# Antibody recognition of a cyclophilin-like domain

The target is a cyclophilin-like domain-containing protein from Bacillota.

Target sequence: MKYYINDTLVPVIWEDNASTRSLMEDVSEGDMVISMSRYGGNEQVGSLRKQYRSNDKQMTTHNGDIVLYNSNNLVVFYGSNSWAYTKLGKIDLPEQEVTDLLSNEDVIITIKK

Starting antibody Fv, with heavy (HC) and light (LC) chains each numbered sequentially: VH: QVQLVQSGAEVKKPGASVKVSCKASGYTLDNVQISWVRQAPGQGIEWMGWIRTDIDVINYAQKVQGRVTMTTDRSTSTAYMDLRSLRSDDTAVYYCAREKLSTKKDGNSNTGMEVWGQGTTVTVSS VL: DVVMTQSPLSLPVTLGQPASISCRSSQSLVNGDGQNFLNWFQQRPGQSPRRLIYKASNRDSGVPDRFSGSGSGTDFTLKISRVEAEDVGFYYCMQNLHHQLTFGGGTKVEIK

The predicted pose of the binder on its target:
């Protein structure tokens, strides 16, 4: 799956779990476009508009972590938060580059096949 | 001045649903977070969730996940909280509260529940 | 959940004397920019809650300057420098950094 922050393609190391497989099925049928909102100065949050299979585990996040929250929200981090999430993947970029992409404005995430 | 006016008191039986409205007076619901909380008789405050307008990002409290739906109607500047499958321990005063969302880099994000509605008493009894 | 612990639960005070309310969180409320996501609310008898303090130390417009907030990380304090009769009621802390917003159990302030 290809992951865009606005117009920028970023490398992602995806997890292989029930959640990412369901996401891949939906992306196979058409691009996913998610409007995001900054939260707590640490993360971008957006609605996936449906429930996905989840297996939440307590974790502390770091820059680039991509998670499923409450089975229906995509969250991508440029800071730290501690909660039970289902990890979907991680942006494979240096932490400052992740912060530069995610901290300046509310972004649009696009996920393509 | 921003005012949040909530719908009137409700009496419901177990298993029913309730929908509480929260109307912004004198201002729009553009670029805000609307939170819902409740306070059972003689108890503290329990958060139920929030909705961020414009893009409808929603975050429900885990204890009520699956029973609650939060929506907004931008044309009437009204937020709604629909709680289903009511139980006697859902008896409480329900409040809506608002905060503006920051558009600046490093601005005041998550400033809290700045403006509060007057509350809506929901009584669930058989 | 992030547990918010307030003390004392009940605070009888003499008019004109200072009052201090403690709030402790089970997790840090500081973000990467050093901001503390801790809020204080007042609920007078029969009224809706009213925000007093946001981001640990910022007083809301119209809140008297006898109210002040301090603290960082996990330990926070609300102070009233000189208690007045209108300060009777419940006070709650609340964190809004973590995804499940949580309130403290409340502190009842009453005049003795």
């Amino acid at each position: 799956m290809k992951y865009y922050i606005n117009d920028t393609l970023v490398p992602v190391i995806w997890e292989d779990n029930a959640s990412t497989r369901s996401l891949m099925e939906d992306v196979s049928e058409g691009d996913m476009v998610i409007s995001m909102s900054r939260y707590g100065g640490n993360e971008q949050v957006g609605s996936l508009r449906k429930q996905y299979r989840s297996n939440d585990k307590q974790m502390t996040t770091h820059n680039g972590d991509i998670v499923l929250y409450n089975s229906n929200n995509l969250v991508v981090f440029y800071g730290s938060n501690s909660w039970a999430y289902t990890k979907l993947g991680k942006i494979d970029l240096p932490e400052q580059e992740v912060t530069d992409l995610l901290s300046n404005e509310d972004v649009i995430i696009t996920i393509k096949k | 001045q921003v005012q949040l006016v909530q719908s009137g008191a409700e009496v419901k039986k177990p298993g029913a649903s309730v929908k509480v409205s929260c109307k912004a007076s004198g201002y729009t619901l553009d670029n805000v977070q609307i939170s819902w909380v409740r306070q059972a008789p003689g108890q503290g405050i329990e958060w139920m969730g929030w909705i961020r307008t414009d893009i409808d990002v929603i975050n429900y409290a885990q204890k009520v996940q699956g029973r609650v739906t939060m929506t907004t109607d931008r044309s009437t500047s009204t937020a709604y909280m629909d709680l289903r499958s009511l139980r006697s321990d859902d008896t409480a005063v329900y409040y809506c509260a608002r905060e503006k969302l920051s558009t600046k880099k490093d601005g005041n994000s998550n400033t809290g529940m700045e403006v509060w509605g007057q509350g809506t008493t929901v009584t669930v009894s058989s | 959940d992030v547990v918010m612990t307030q003390s004392p639960l009940s605070l009888p005070v003499t008019l004109g004397q200072p009052a201090s309310i403690s709030c402790r969180s089970s997790q840090s409320l500081v973000n990467g920019d050093g901001q503390n996501f801790l809020n204080w609310f007042q609920q007078r008898p029969g009224q809706s809650p009213r925000r007093l303090i946001y981001k640990a130390s910022n007083r809301d417009s119209g809140v008297p300057d006898r109210f002040s907030g301090s603290g960082s990380g996990t330990d926070f304090t609300l102070k009233i420098s000189r208690v007045e009769a209108e300060d009777v009621g419940f006070y709650y802390c609340m964190q809004n950094l973590h995804h499940q917003l949580t309130f403290g159990g409340g502190t009842k302030v009453e005049i003795k």

All structures and outcomes here are computed, so every comparison reflects a prediction and not a measured affinity.

## Trial 1

Mutating LC histidine 99 to methionine, in CDR-L3, raises predicted affinity sharply. The histidine hydrogen-bonds to target Glu43 and Tyr85 and rests against Tyr69 and Tyr85. Methionine gives up those bonds and lies against target Tyr39, Val45 and Tyr69, while the nearby LC Asn96 backbone gains a bond to Tyr39. A flexible, nonpolar side chain probably suits this hydrophobic patch better than a polar ring. The variant becomes the parent.

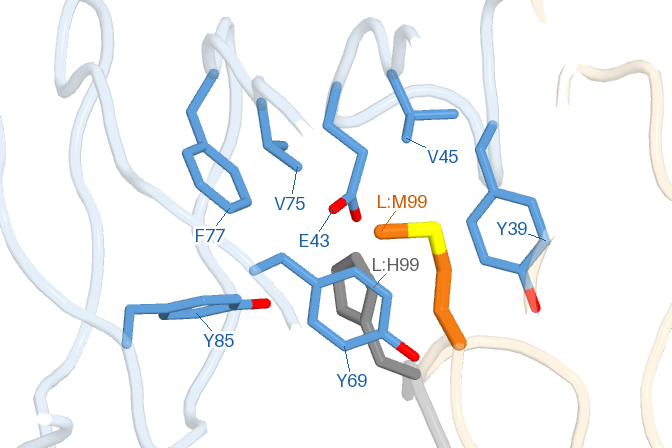
LC histidine 99 to methionine near target Tyr39, Glu43, Val45, Tyr69 and Tyr85, with the old side chain gray, the new one orange and target residues blue. Here and below, any dashes link polar atoms that lie close in one sampled model; the description keeps to bonds found in a majority of the models.

## Trial 2

LC histidine 98 to glycine, methionine 99 to tryptophan and glutamine 100 to proline are together predicted to weaken binding greatly. In the parent, this stretch hydrogen-bonds to target Tyr39, Asn81 and Tyr69 and leans on Trp83. The variant cannot be placed reliably, so its contacts are unknown. Tryptophan may be too large, and glycine and proline may reshape the loop. The parent stays.

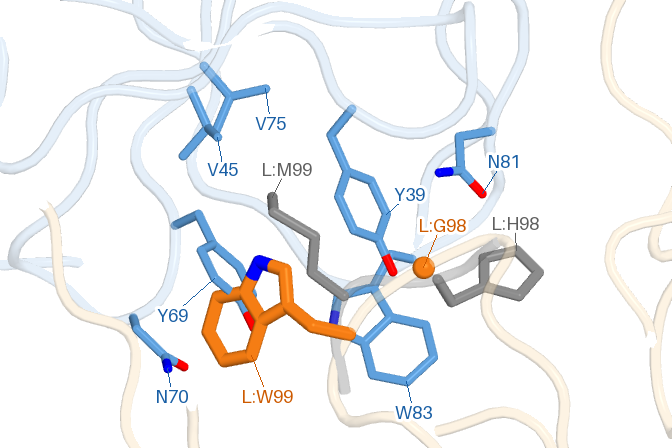
LC methionine 99 to tryptophan and histidine 98 to glycine, overlaid on the parent's pose near target Tyr39, Val45, Tyr69, Asn81 and Trp83.

## Trial 3

With LC glutamine 100 to arginine alone, predicted affinity falls steeply. Glutamine hydrogen-bonds to target Tyr69 and sits against Trp83, whereas arginine does neither and bonds to Asn70. HC Tyr60 and Gln62 lose their own bonds to Asn70, although HC Asn59 gains one. The long, charged side chain appears to disturb a network shared by both chains, and it is not kept.

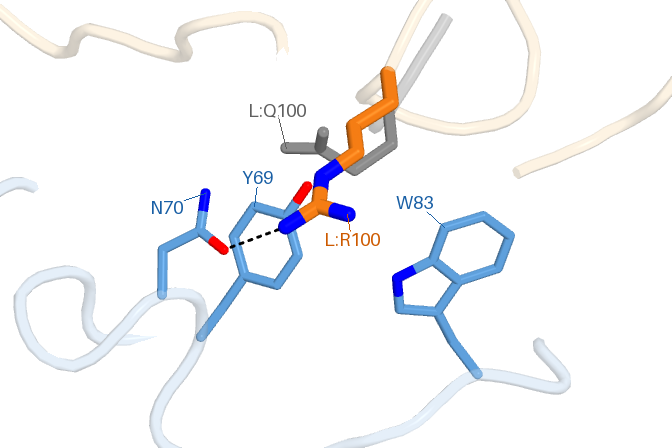
LC glutamine 100 to arginine beside target Tyr69, Asn70 and Trp83.

## Trial 4

Combining HC isoleucine 55 to histidine, HC isoleucine 58 to glutamine and LC glutamine 100 to tyrosine leaves predicted affinity about level. HC His55 keeps contact with target Ser35 and Ser37 and adds hydrogen bonds to Ser35, Asp106 and the Met36 backbone. HC position 58 still binds through its main chain. LC Tyr100 retains target Trp83 but loses the bond to Tyr69. Gains and losses may cancel, and the parent is unchanged.

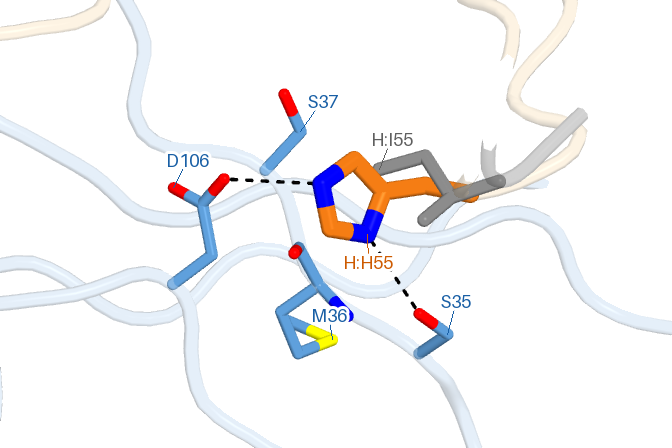
HC isoleucine 55 to histidine beside target Ser35, Met36, Ser37 and Asp106.

## Trial 5

HC threonine 103 to lysine, LC glycine 32 to serine and LC leucine 101 to glutamate are jointly predicted to strengthen binding. LC Ser32 keeps the glycine's backbone bond to target Asn42, and its hydroxyl adds bonds to Asn42 and the Gly41 backbone. LC Glu101 hydrogen-bonds to target Tyr39, which leucine only grazes. HC position 103 stays at the fringe, near target Arg38. The new polar bonds are a plausible explanation, though no mutation is tested alone. All three enter the parent.

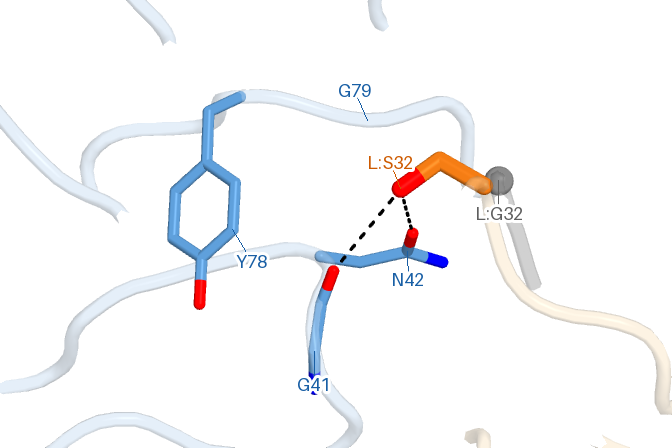
LC glycine 32 to serine near target Gly41, Asn42, Tyr78 and Gly79.

## Trial 6

Predicted affinity falls when CDR-H3 takes the mutation HC asparagine 110 to tyrosine. Asparagine rests against target Tyr39, while tyrosine spreads across Arg38, Tyr39 and Gly40. The broader contact does not explain the loss, although a large ring may be awkward to accommodate so close to the target backbone. Asparagine is retained.

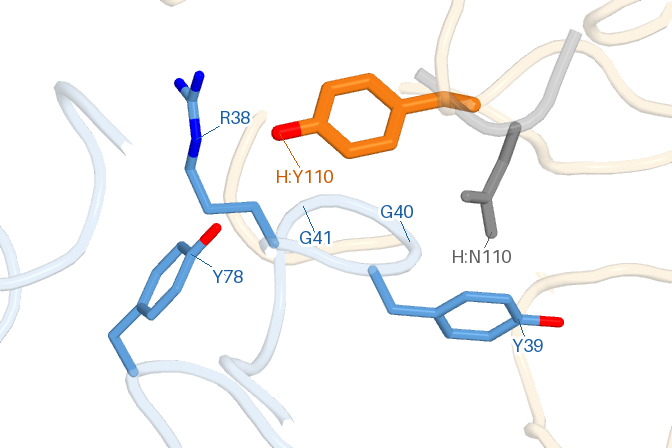
HC asparagine 110 to tyrosine near target Arg38, Tyr39 and Gly40.

## Trial 7

HC serine 109 to proline, LC asparagine 31 to phenylalanine and LC phenylalanine 37 to isoleucine bring a large fall in predicted affinity. HC Pro109 gains contact with target Tyr39 and Gly40. LC Phe31 covers target Gly40 and Gly41 but cannot make asparagine's bond to the Gly40 backbone, and LC Ile37 loses touch with Gly40. The antibody settles differently, costing HC Arg52 its bond to the target Arg38 backbone. Nonpolar contact seems a poor exchange for these bonds, and the set is dropped.

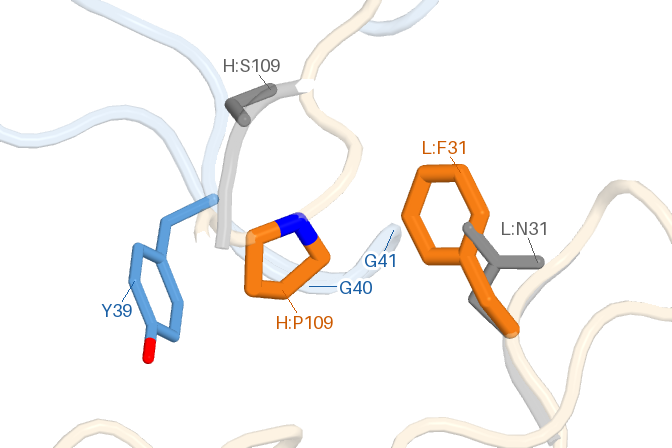
LC asparagine 31 to phenylalanine and HC serine 109 to proline near target Tyr39, Gly40 and Gly41, with the parent overlaid on the new pose.

## Trial 8

On its own, LC phenylalanine 37 to leucine is predicted to strengthen binding. Both side chains lie against target Gly40, so the differences appear among their neighbors. LC Asn31 now touches target Gly41, and LC Ser32 gains a main-chain bond to Gly41 and contact with Tyr78, while losing its side-chain bond to Asn42. The smaller leucine may let CDR-L1 sit closer to the target's glycine loop. This becomes the new parent.

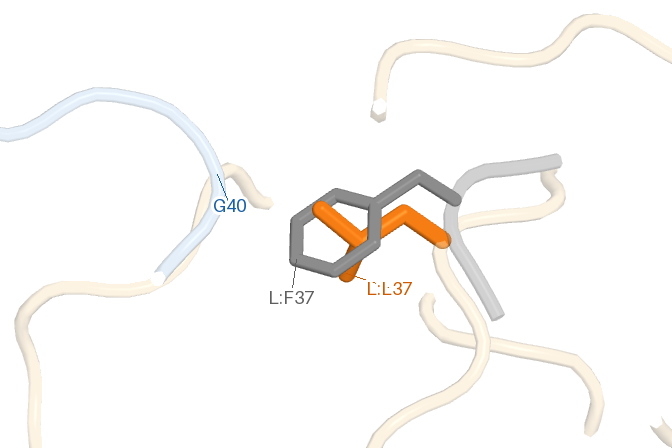
LC phenylalanine 37 to leucine next to target Gly40.

## Trial 9

With HC aspartate 56 to asparagine, HC asparagine 110 to glycine and LC leucine 97 to glutamine, predicted affinity falls markedly. In the parent, HC Asp56 only brushes target Ser47, HC Asn110 contacts Tyr39 and bonds to the Gly40 backbone, and LC Leu97 rests on Asn42. No dependable arrangement emerges for the variant, so contacts cannot identify the cause. None of the mutations is kept.

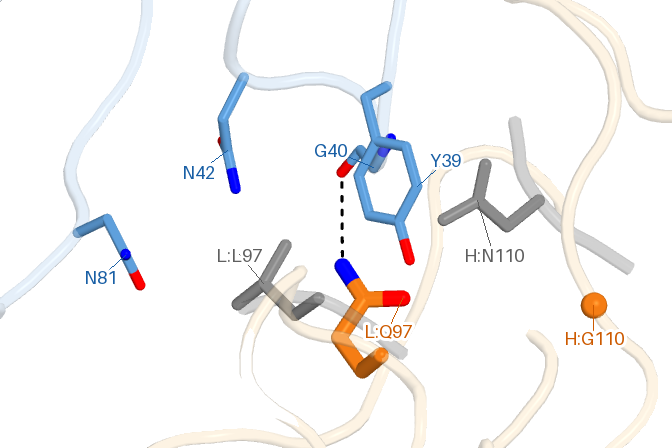
LC leucine 97 to glutamine and HC asparagine 110 to glycine near target Tyr39, Gly40, Asn42 and Asn81.

## Trial 10

HC isoleucine 55 to valine makes little difference to predicted affinity. Valine covers the same target residues, Ser35, Met36 and Ser37, suggesting that isoleucine's extra carbon is dispensable. Nearby, HC Asp54 gains a bond to target Ser37 but approaches the like charge of target Asp106. The parent keeps isoleucine.

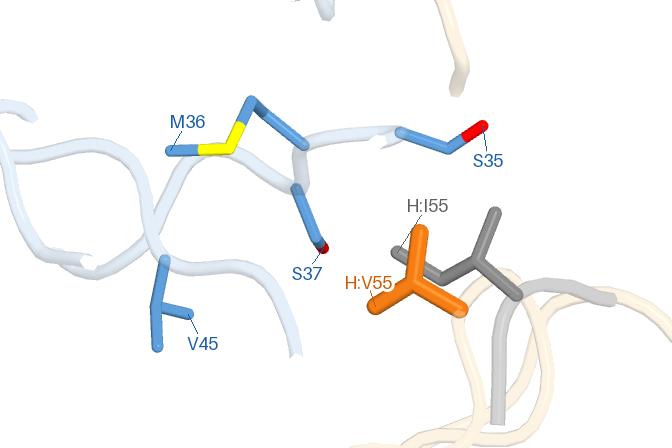
HC isoleucine 55 to valine against target Ser35, Met36 and Ser37.

## Trial 11

Together, HC lysine 105 to glutamine, HC asparagine 110 to methionine and LC asparagine 31 to histidine are predicted to weaken binding severely. HC Gln105 loses the lysine's contact with target Asn104, and HC Met110 makes no lasting contact. LC His31 touches target Gly40 without bonding to its backbone. As in trial 7, the antibody repositions and HC Arg52 loses its bond to target Arg38. Both trials replace LC Asn31, which implicates it without proving it responsible. The parent stands.

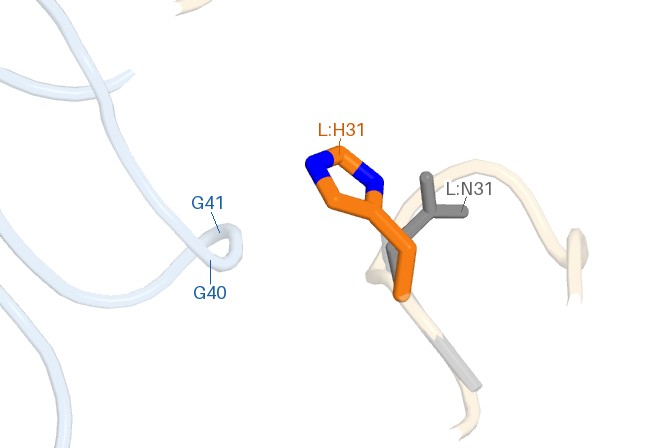
LC asparagine 31 to histidine near target Gly40 and Gly41, with the parent overlaid on the new pose.

## Trial 12

The mutation LC leucine 37 to tyrosine lowers predicted affinity. Tyrosine keeps the contact with target Gly40 and adds a hydrogen bond to its backbone. However, LC Asn31 loses contact with target Gly41, and HC Ile55 and Val57 lose Met36 and Gly46, respectively. Like the original phenylalanine, the ring probably takes up too much room. Leucine remains.

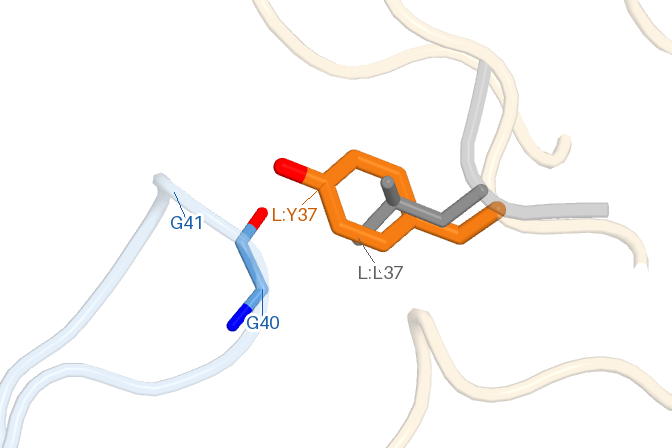
LC leucine 37 to tyrosine beside target Gly40 and Gly41.

## Trial 13

Predicted affinity holds roughly steady with HC isoleucine 58 to threonine, asparagine 108 to aspartate and asparagine 110 to glycine. HC Thr58 preserves the backbone bond to target Asn73, and HC position 108 has no persistent contact before or after. HC Gly110 gives up the contacts with target Tyr39 and Gly40 at no evident net cost. That position seems to tolerate a small residue better than a bulky one, and glycine alone is unlikely to explain trial 9. The parent is retained.

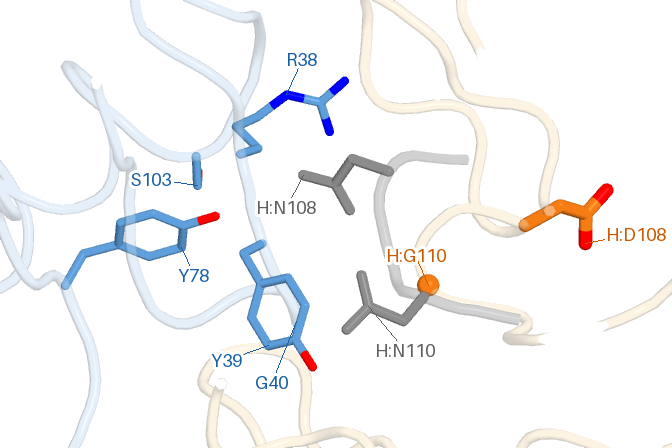
HC asparagine 110 to glycine and asparagine 108 to aspartate near target Arg38, Tyr39, Gly40, Tyr78 and Ser103.

## Trial 14

HC asparagine 108 to glycine leaves predicted affinity essentially unchanged. Unlike asparagine, the glycine engages the target, forming main-chain bonds with Gly40 and Gly41. HC Asp106 also gains a salt bridge to target Arg38, and HC Gly107 bonds to target Tyr78 and Ser103, while HC Ile58 loses its bond to Asn73. The contacts do not explain why these additions bring no benefit. The mutation is not carried forward.

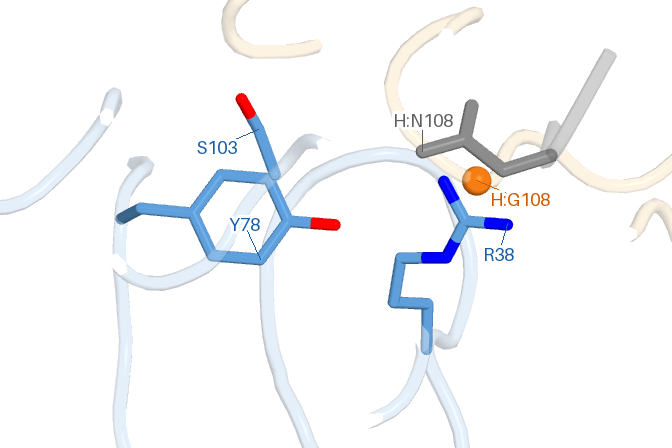
HC asparagine 108 to glycine near target Arg38, Tyr78 and Ser103.

## Trial 15

A steep fall in predicted affinity follows HC arginine 52 to lysine, isoleucine 58 to leucine and asparagine 59 to phenylalanine. HC Lys52 still bonds to target Ser37 but loses arginine's bond to the Arg38 backbone and its contact with Tyr39. HC Phe59 lies against target Tyr69, Asn70 and Asn73 but cannot hydrogen-bond to Tyr69 as asparagine does. HC Leu58 keeps the backbone bond to target Asn73. The losses at 52 and 59 are the likelier causes, though they cannot be separated. The parent stays.

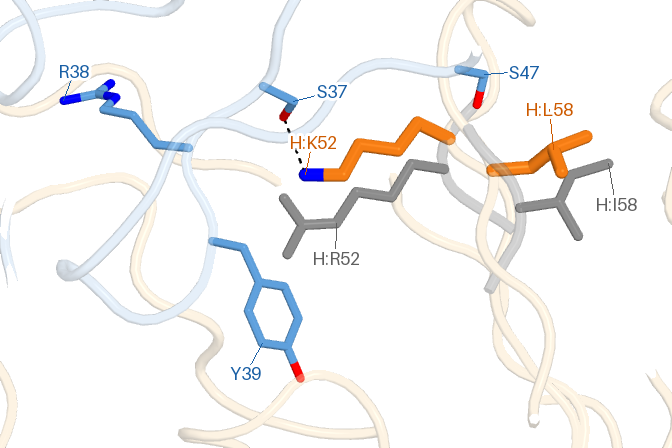
HC arginine 52 to lysine and isoleucine 58 to leucine near target Ser37, Arg38, Tyr39 and Ser47.

## Trial 16

With HC isoleucine 58 to histidine, predicted affinity neither rises nor falls appreciably. The backbone bond to target Asn73 persists, as it does with glutamine, threonine and leucine. The position appears to act through its main chain, leaving the side chain free to vary. Isoleucine is kept.

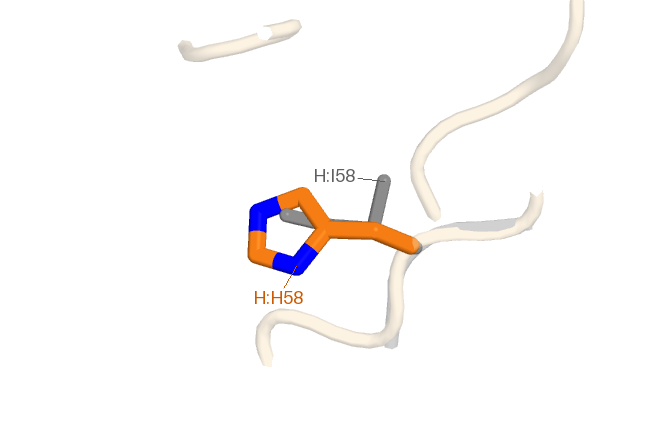
HC isoleucine 58 to histidine, with no target residue close enough to be drawn.

## Trial 17

HC serine 109 to glycine, LC leucine 97 to phenylalanine and LC glutamine 100 to proline are predicted to weaken binding greatly. In the parent, HC Ser109 has no regular contact, LC Leu97 meets target Asn42, and LC Gln100 engages Tyr69 and Trp83. The variant's placement is too uncertain to interpret. It shares LC Pro100 with trial 2 and a replacement of LC Leu97 with trial 9, so either could contribute. The parent is unchanged.

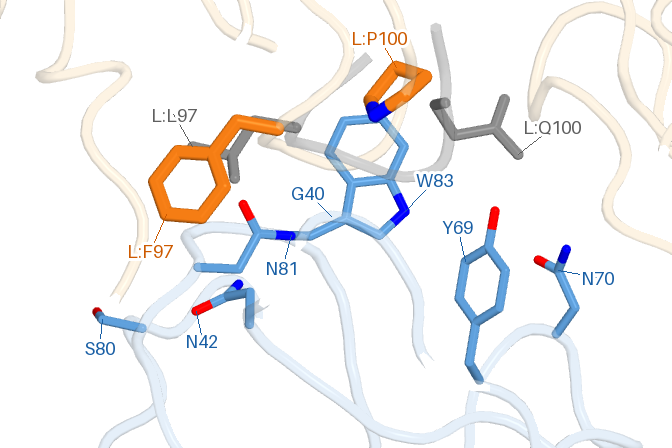
LC leucine 97 to phenylalanine and glutamine 100 to proline near target Gly40, Asn42, Tyr69, Asn81 and Trp83.

## The resulting design

The best design is the trial 8 variant, which differs from the start by HC Lys103 and LC Ser32, Leu37, Met99 and Glu101. Its predicted affinity is far higher than that of the starting antibody, and its interface is modelled with confidence.

Final sequence: VH: QVQLVQSGAEVKKPGASVKVSCKASGYTLDNVQISWVRQAPGQGIEWMGWIRTDIDVINYAQKVQGRVTMTTDRSTSTAYMDLRSLRSDDTAVYYCAREKLSKKKDGNSNTGMEVWGQGTTVTVSS VL: DVVMTQSPLSLPVTLGQPASISCRSSQSLVNSDGQNLLNWFQQRPGQSPRRLIYKASNRDSGVPDRFSGSGSGTDFTLKISRVEAEDVGFYYCMQNLHMQETFGGGTKVEIK

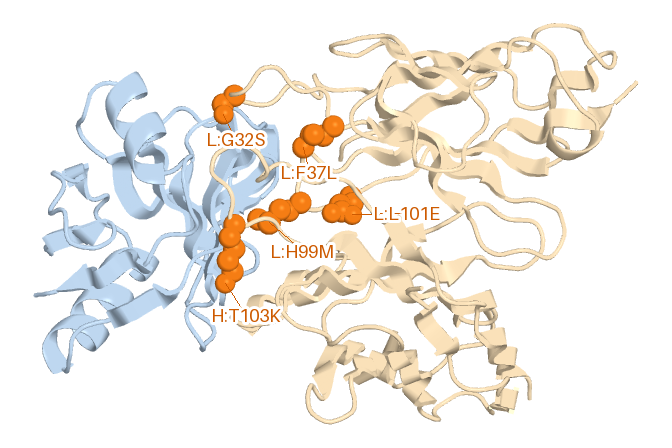
The final complex, with the target pale blue, the antibody pale orange and the side chains that differ from the start shown as orange spheres.

## What the target wants from a binder

The predictions favor a flexible hydrophobic side chain, such as methionine, at LC 99, against target Tyr39, Val45 and Tyr69. Around it, HC Trp50 and Arg52 lie against Tyr39, LC Glu101 hydrogen-bonds to it, and HC Asn59 and LC Gln100 bond to Tyr69. Arg52 also reaches target Ser37 and the Arg38 backbone, a span that lysine does not reproduce.

At the target's Gly40–Gly41 loop, the predictions favor compact residues: leucine at LC 37, with the small polar LC Asn31 and Ser32 bonding to exposed backbone. Support for Asn31, Ser32, Glu101, Arg52 and Asn59 rests on their contacts and on grouped mutations. HC 55, 58 and 108 appear more permissive.

The clearest things to avoid are aromatic rings at LC 37, tyrosine at HC 110 and arginine at LC 100. Proline at LC 100 and replacements of LC Asn31 or Leu97 are also suspect, though they are tested only in combinations. Added contacts alone do not reliably raise predicted affinity, and the models favor side chains that fit while letting their neighbors stay seated.